# Nanobody replacements against cyanophage baseplate Pam3 plug gp18

The target is a cyanophage baseplate Pam3 plug gp18 domain-containing protein from Alphaproteobacteria.

Target sequence: MIEIPVIDAPDQELSVVLSDRRCTFRLRYNQTSDRWAFDLALDDQPVLCGRRIVVGRDLFEGLGLGLGILFALGGDDPGRDAFTTGSVRLYHAGLADVAVLSP

Starting nanobody, numbered sequentially along the chain: QVQLQESGGGLVQAGGSLRLSCAASGRLFILFDMGWYRQAPGKERELVATISPLGNTNYADSVRGRFTIARDNAKNTVYLQMNSLNPEDTAVYYCNARLSVESTGRVYDYWGQGTQVTVSS

Here is the predicted structure of the unmutated complex.
Amino acid sequence: MIEIPVIDAPDQELSVVLSDRRCTFRLRYNQTSDRWAFDLALDDQPVLCGRRIVVGRDLFEGLGLGLGILFALGGDDPGRDAFTTGSVRLYHAGLADVAVLSP
Amino acid sequence: QVQLQESGGGLVQAGGSLRLSCAASGRLFILFDMGWYRQAPGKERELVATISPLGNTNYADSVRGRFTIARDNAKNTVYLQMNSLNPEDTAVYYCNARLSVESTGRVYDYWGQGTQVTVSS
């Protein structure tokens, strides 16, 4: 599995290859909720808008896209500085990553 | 946050059987090494059994051949089938979930609240 690099910007866009697909994330911090959300595009096609990042859940849940598992781990759902301080980290696990976790 | 809820404990006569269950929150269950530990009064918590995401199992010598660990990824649940119970199996049984992220070196470790198993003679 890999860590998704979140930078210190309240609105950011990054592209990464996950499970052999080009994924474009737009990450936005919401001041009112003190929480992050993301949009996802696959091969430039939008597939998800405004999904809130919560810890301990599959953030790809319900999409049926075969992309593996996107998830955040930490003590609480991420506030503004959680990713830059490392109190919350964002990860992706594919099928091969599940096999690596085995031993 | 990852939450674990044990069930299935209770009082049973020696030679009897119990099945413990541990329900985990969310789909992350499939990424975790799952395990059962137990702690008898006045003793240290000890490993009972583990099961990897791919189904590889490990057992303490004291329970090998009597206990079986299994996981149901569709239900986010791990089970401990305990057969041929004896009074020495009396303990609080704890569910454990562990994820080691080798790329970062971080280890995430979660525990349930425990369920009492009492074996009477």

Every structure and binding outcome here is a computer prediction, not a measurement.

## The CDR1 and CDR2 loops

Q: Which better describes the Arg27→Gln + Leu31→Ala design: a stronger predicted binder than the starting nanobody, or a weaker one?

A: A much weaker one, with no reliable pose. In the starting binder's CDR1, Arg27 rests against target Asp58, and Leu31 against target Ile69, Phe71 and Ala93. Alanine is probably too short for that hydrophobic patch, though either replacement could be responsible.

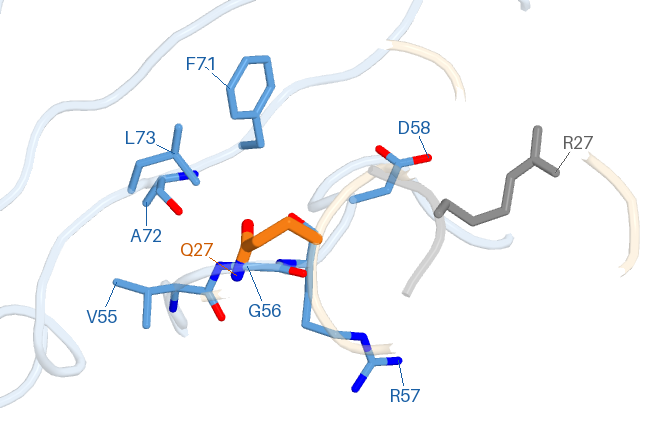
Arg27→Gln laid onto the earlier pose near target Gly56, Arg57 and Asp58, with the old side chain gray, the new one orange and target residues blue. Each close-up shows one of several predicted models, with close polar atoms joined by dashes; the text counts only contacts that most of the models share.

Q: True or false: relative to the starting nanobody, Leu28→Ile + Leu54→Asn is predicted to favor binding.

A: True. Ile28 keeps leucine's contacts with target Gly56, Arg57 and Phe71. In CDR2, Asn54 gives up target Ala99 and only brushes Val100, Leu101 and Ser102. The gain may lie nearby: binder Ile30 reaches target Leu101, binder Phe32 meets target Leu73, and binder Pro53 forms a backbone hydrogen bond with target Ser102. This becomes the best design so far, on which the next replacements are made.

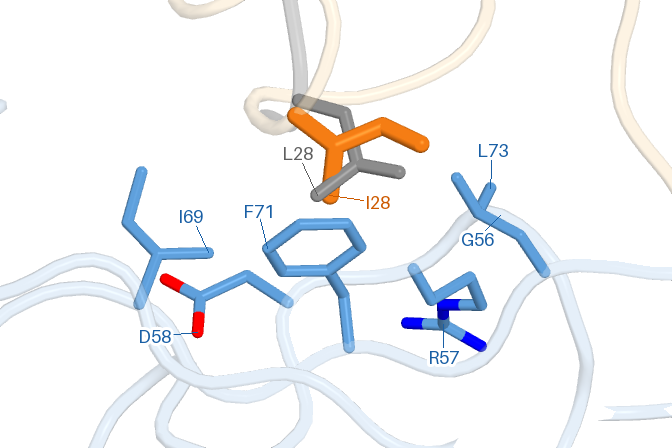
Leu28→Ile beside target Gly56, Arg57 and Phe71.

Q: How would Leu31→Ile + Pro53→Thr change the modelled interaction with the target?

A: It would weaken it. Ile31 holds target Ile69 and Phe71 but loses Ala93, perhaps because branching near the backbone alters its reach. Thr53 still touches target Leu101, without the backbone bond to Ser102.

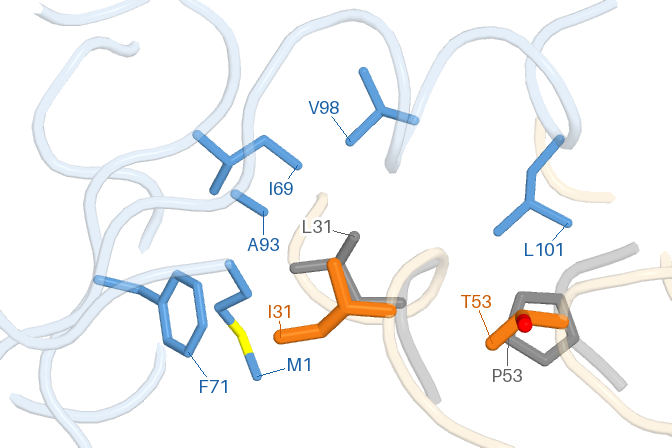
Leu31→Ile + Pro53→Thr with target Ile69, Phe71, Ala93 and Leu101.

Q: Would Leu31→Tyr + Tyr108→Lys disrupt predicted binding?

A: Yes, severely, and no dependable pose emerges. Binder Tyr108, in CDR3, normally lies against target Leu73 and Tyr91 and hydrogen-bonds to the latter. Lysine swaps that ring for a flexible, charged chain, while Tyr31 brings bulk and a hydroxyl to a greasy patch. Either could be costly.

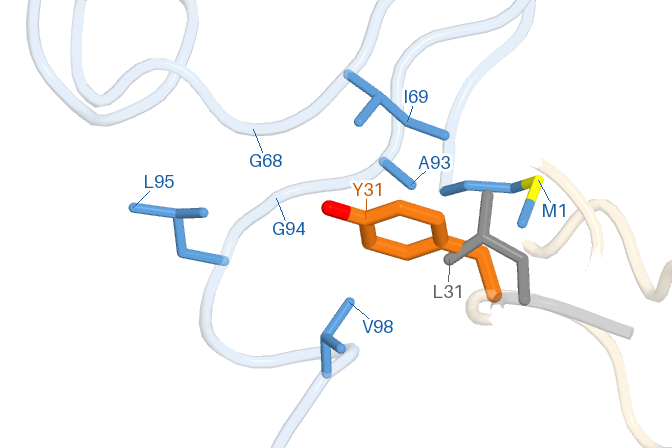
Leu31→Tyr near target Met1, Ile69 and Ala93.

Q: Before Leu31→Phe + Asn54→Val goes on the order sheet, is it expected to hurt binding?

A: Yes, binding is predicted to suffer. Phe31 adds target Met1 and Leu101 to leucine's partners, while Val54 only grazes Leu101. But binder Ile28 loses target Arg57, binder Ile30 loses target Ile69, and binder Pro53 loses its backbone bond. The larger ring may gain contacts at its neighbors' expense.

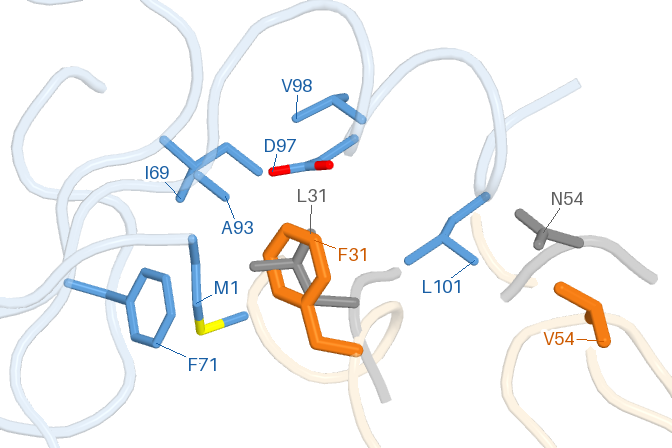
Leu31→Phe + Asn54→Val with target Met1, Ile69, Phe71 and Leu101.

Q: Does Arg27→Lys + Gly55→His leave the predicted affinity intact?

A: Yes, it is about the same. In the best design so far, Arg27 forms a salt bridge with target Asp58 and touches Ile69; Lys27 merely skims Gly56. In CDR2, His55 gains hydrogen bonds to target Ser102 as binder Pro53 loses its own. Gains and losses may cancel, and neither replacement is kept.

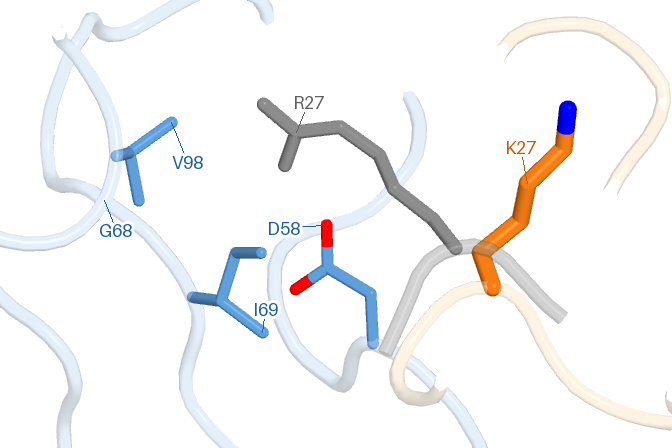
Arg27→Lys near target Asp58 and Ile69.

## CDR3 and CDR1 along the target's strands

Q: Is Phe32→Glu + Tyr108→Leu a stronger or a weaker predicted binder than the best design so far?

A: A far weaker one, which the model cannot place with confidence. Both original rings touch target Leu73. Glutamate puts a charge beside that nonpolar residue, and leucine cannot hydrogen-bond to target Tyr91, so both replacements are suspects.

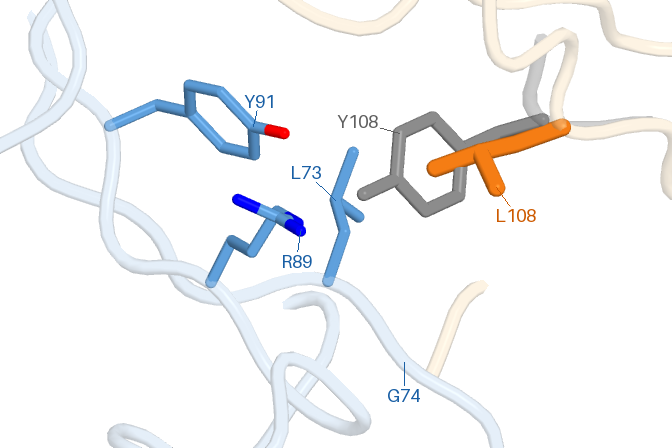
Tyr108→Leu laid onto the earlier pose beside target Leu73, Arg89 and Tyr91.

Q: True or false: Ile28→Arg + Pro53→Leu would favor binding in the model.

A: False; it would strongly disfavor it, leaving the pose uncertain. Ile28 sits against target Gly56, Arg57 and Phe71, where a long, positive side chain plausibly fits badly. Leu53 could still offer target Leu101 a nonpolar surface, as proline does, but this pair cannot separate the effects.

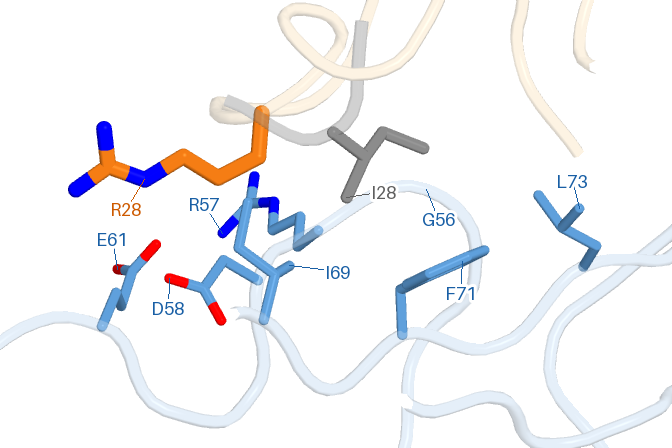
Ile28→Arg near target Gly56, Arg57 and Phe71.

Q: How would Thr104→Ser + Tyr108→Leu change the predicted interaction?

A: It would weaken it greatly, again without a trustworthy pose. Binder Thr104 has only glancing contact with target Glu3 and Tyr91, and serine is a modest change. Suspicion falls mainly on losing the ring and hydroxyl of binder Tyr108.

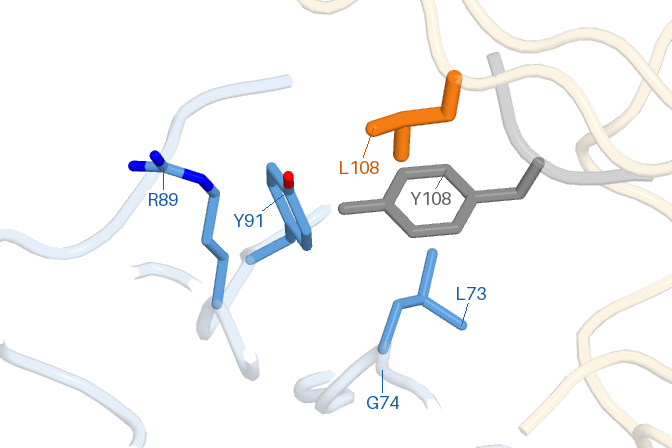
Tyr108→Leu beside target Leu73, Arg89 and Tyr91.

Q: Would Leu31→Phe + Tyr108→Glu disrupt modelled binding?

A: Yes, badly. Yet Glu108 keeps target Leu73 and Tyr91, hydrogen bond included, and adds a salt bridge to Arg89, while Phe31 touches more of the target. Against that, binder Arg27 loses its salt bridge, and binder Ile28 and Ile30 lose target Arg57 and Ile69, respectively. The contacts do not explain so large a drop.

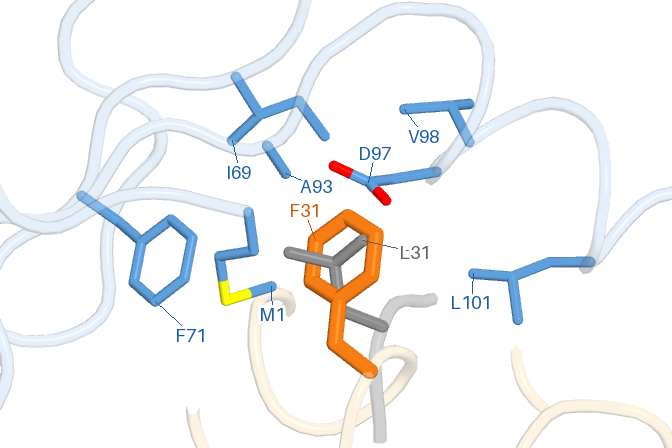
Leu31→Phe among target Met1, Ile69, Phe71, Ala93 and Val98.

Q: Before ordering Arg27→Lys + Tyr110→Trp, should we expect it to hurt binding?

A: Yes, predicted binding suffers. Lys27 trades the salt bridge with target Asp58 for one with Glu61 and a backbone bond to Gly56. In CDR3, Trp110 leans on target Leu73, which tyrosine only brushes. Binder Phe32 loses that same leucine, possibly displaced by the larger ring, and binder Pro53 loses its backbone bond.

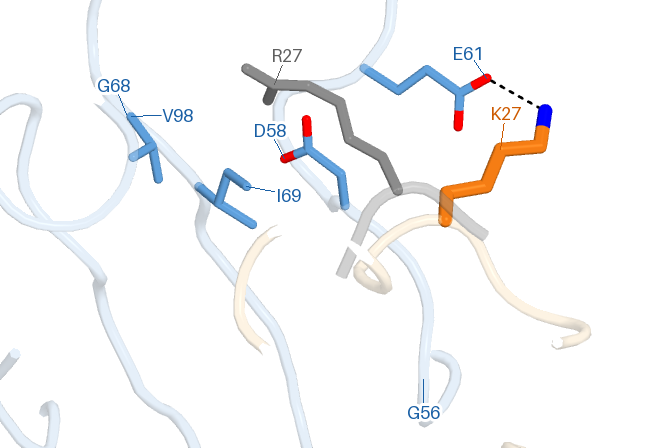
Arg27→Lys with target Gly56, Asp58 and Glu61.

## The target's C-terminal stretch and Arg89

Q: Does Leu31→Ile + Asn54→Leu leave the computed affinity intact?

A: No, it drops. Ile31 retains only target Phe71. Leu54 returns to target Ala99, and two contacts that arrived with Asn54 disappear: binder Ile30 with target Leu101, and binder Pro53 with target Ser102. This suggests that position 54 influences how the target's tail lies.

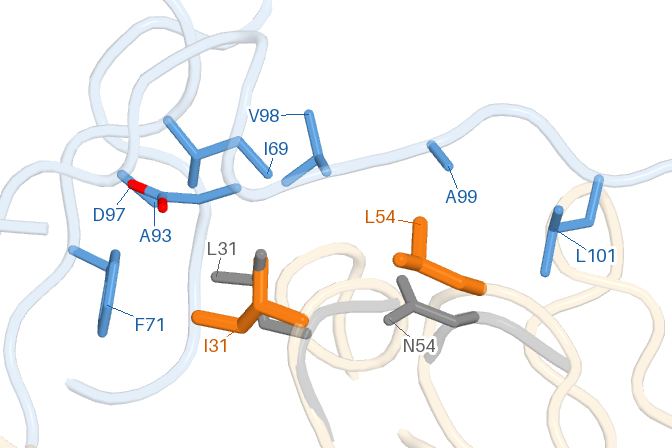
Leu31→Ile + Asn54→Leu with target Phe71, Ala99 and Leu101.

Q: Which describes Ile30→Phe + Asn54→Ser + Arg106→Gln: a stronger predicted binder than the best design so far, or a weaker one?

A: A much weaker one. Phe30 keeps target Ile69 but loses Leu101, and Ser54 makes only faint contact. Binder Leu31 loses target Ala93, and binder Pro53 its backbone bond. In CDR3, Gln106 still touches target Arg89 and removes a pairing of like charges, so disturbed CDR1 packing seems the likelier cause.

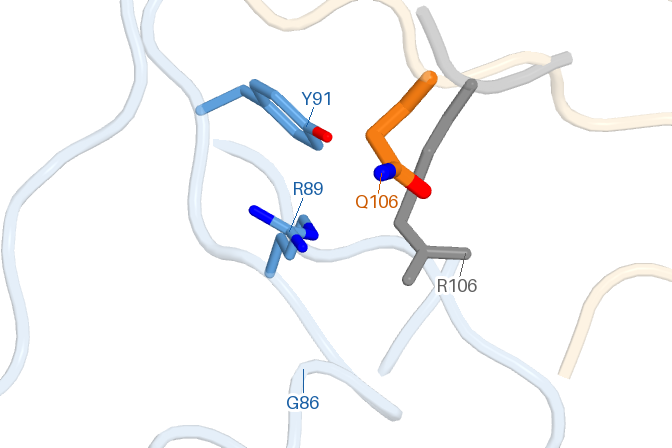
Arg106→Gln near target Gly86, Arg89 and Tyr91.

Q: True or false: Arg27→Gly + Leu31→Phe + Asn54→Ala is predicted to favor binding.

A: False; it would disfavor it. Gly27 has no side chain to pair with target Asp58, and Ala54 hardly meets the target. Phe31 again spreads to target Met1 and Leu101, while binder Ile28, Ile30 and Phe32 each lose a partner, consistent with crowding in CDR1.

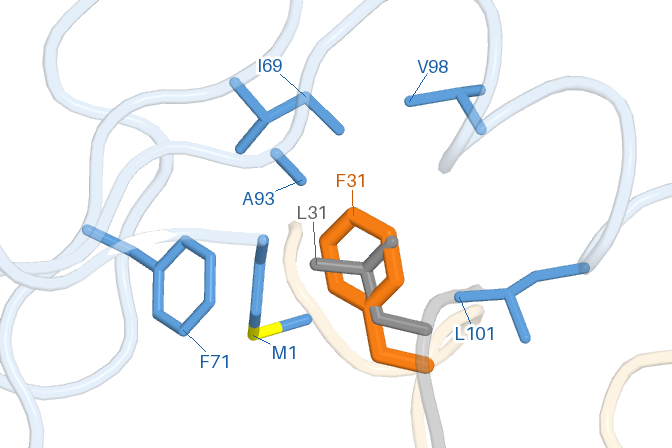
Leu31→Phe among target Met1, Ile69, Phe71, Ala93 and Leu101.

Q: How would Asn54→Arg + Arg106→Asn change the modelled interaction?

A: It would strengthen it. Asn106 stays against target Arg89 without arginine's repelling charge, a plausible benefit, although the design containing Gln106 shows that removing the charge guarantees nothing. Arg54 only skims target Val100 and Ser102. Binder Thr104 gains target Glu3, while binder Phe32 loosens from target Leu73. Both replacements carry forward in the new best design so far.

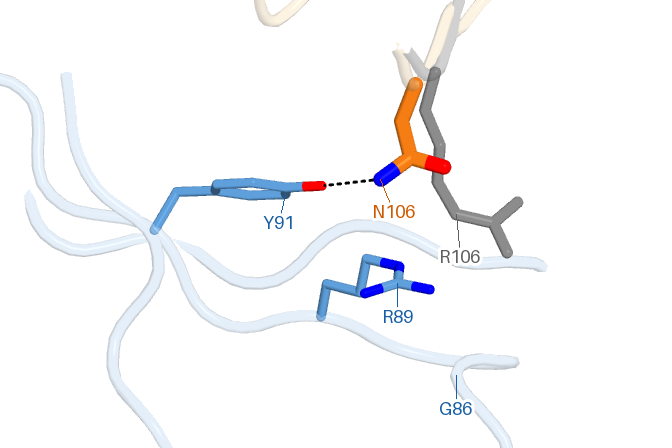
Arg106→Asn near target Gly86, Arg89 and Tyr91.

## The hydrophobic patch and its rim

Q: Would Leu31→Phe + Asn106→Tyr disrupt predicted binding?

A: Yes, it weakens. Tyr106 adds a hydrogen bond to target Arg89, and Phe31 widens its reach as before. But binder Ile28 and Ile30 again lose target Arg57 and Ile69, and binder Leu99 loses target Phe71. The recurring losses suggest that the ring at 31 unsettles the surrounding packing.

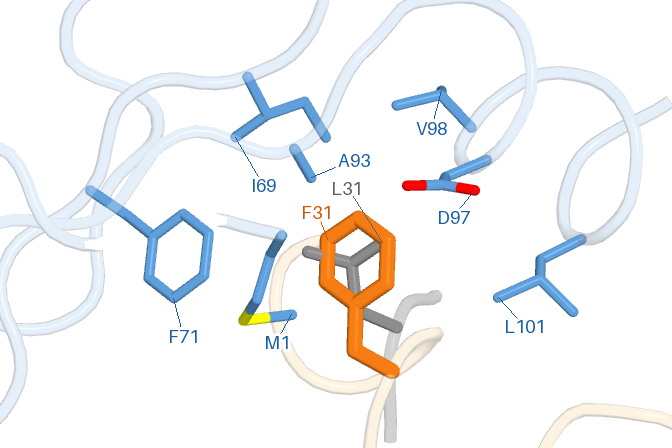
Leu31→Phe with target Met1, Ile69, Phe71, Asp97 and Leu101.

Q: Before Ile28→Ser + Phe32→Tyr is ordered, does the model say it hurts binding?

A: Yes, heavily, and it finds no convincing pose. Small, polar serine removes much of the nonpolar surface facing target Phe71. Binder Phe32 now only grazes target Leu73, so position 28 is the likelier cause, though the added hydroxyl at 32 may contribute.

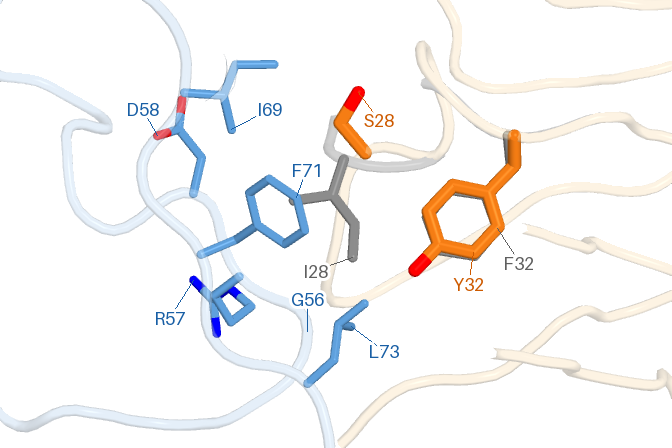
Ile28→Ser + Phe32→Tyr laid onto the earlier pose near target Gly56, Phe71 and Leu73.

Q: Does Gly26→Lys + Ile28→Val + Pro53→Leu leave the predicted affinity unchanged?

A: No, it increases. Lys26 reaches target Gly56, where glycine has no steady contact. Val28 keeps target Phe71, adds Leu73 and forms a backbone hydrogen bond with Gly56, perhaps because a shorter side chain lets the loop settle closer. Proline only brushes target Leu101 by this stage; Leu53 nestles against it and restores the backbone bond to Ser102.

The gain comes even though binder Arg27 loses its salt bridge and binder Ile30 leaves target Ile69. All three replacements are kept, with the credit undivided. Leu53 is evidently tolerated here, which points to Arg28 as the trouble in their earlier pairing.

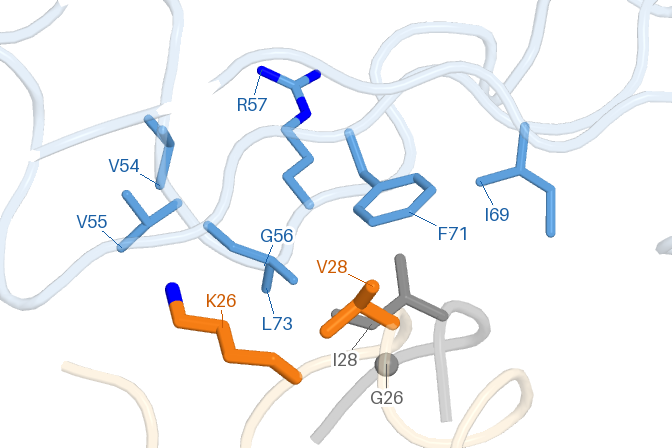
Ile28→Val + Gly26→Lys beside target Gly56, Phe71 and Leu73.

Q: Is Arg54→Met + Asn106→Val + Tyr108→Val a stronger or a weaker predicted binder than the best design so far?

A: A far weaker one, with no secure pose. In the best design so far, Arg54 touches target Val100, and both Asn106 and Tyr108 hydrogen-bond to target Tyr91. Valine side chains can make neither bond, and Val108 offers target Leu73 less surface, which may explain the fall.

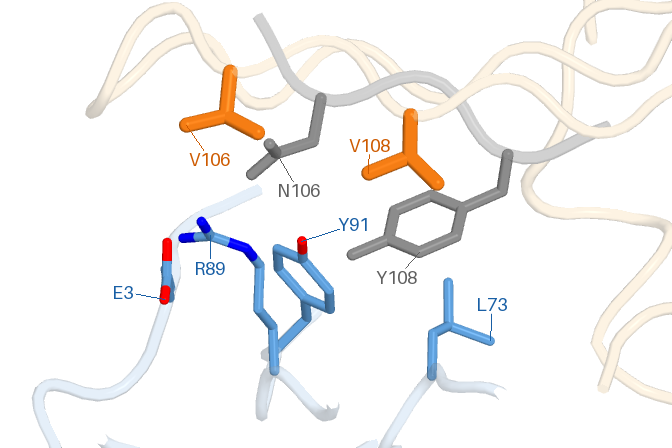
Tyr108→Val + Asn106→Val near target Leu73, Arg89 and Tyr91.

## The whole interface

The best design overall differs from the start by Gly26→Lys + Leu28→Val + Pro53→Leu + Leu54→Arg + Arg106→Asn. It is predicted to bind far better, with a confidently modelled interface.

Final sequence: QVQLQESGGGLVQAGGSLRLSCAASKRVFILFDMGWYRQAPGKERELVATISLRGNTNYADSVRGRFTIARDNAKNTVYLQMNSLNPEDTAVYYCNARLSVESTGNVYDYWGQGTQVTVSS

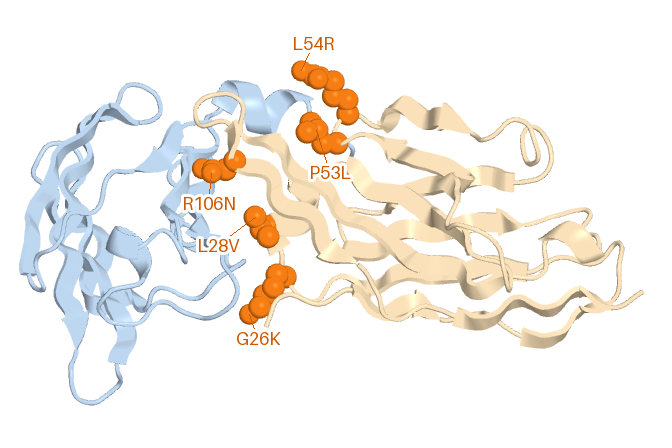
The final complex, with the target pale blue, the binder pale orange and the side chains that differ from the start as orange spheres.

The predictions favor nonpolar side chains of moderate size over the target's Ile69, Phe71, Leu73 and Ala93: valine or isoleucine at binder position 28 and leucine at 31, supported by binder Ile30, Phe32 and Leu99. They also favor binder Tyr108, whose ring meets target Leu73 and Tyr91 and which hydrogen-bonds to the latter. Every design replacing Leu31 or Tyr108 fares worse, although none changes either alone.

Around this core, the favored design uses backbone bonds from CDR1 to target Gly56, nonpolar binder Leu53 against target Leu101, and small, neutral binder Asn106 beside target Arg89 and Tyr91. Binder Val101 and Ser103 hold target Met1. The salt bridge to target Asp58 appears dispensable.

The predictions argue against polar or charged side chains at binder position 28, shrinking, branching or enlarging Leu31 differently from leucine's own shape, and giving up the ring at 108. Extra contacts alone are a poor guide when neighboring residues lose theirs.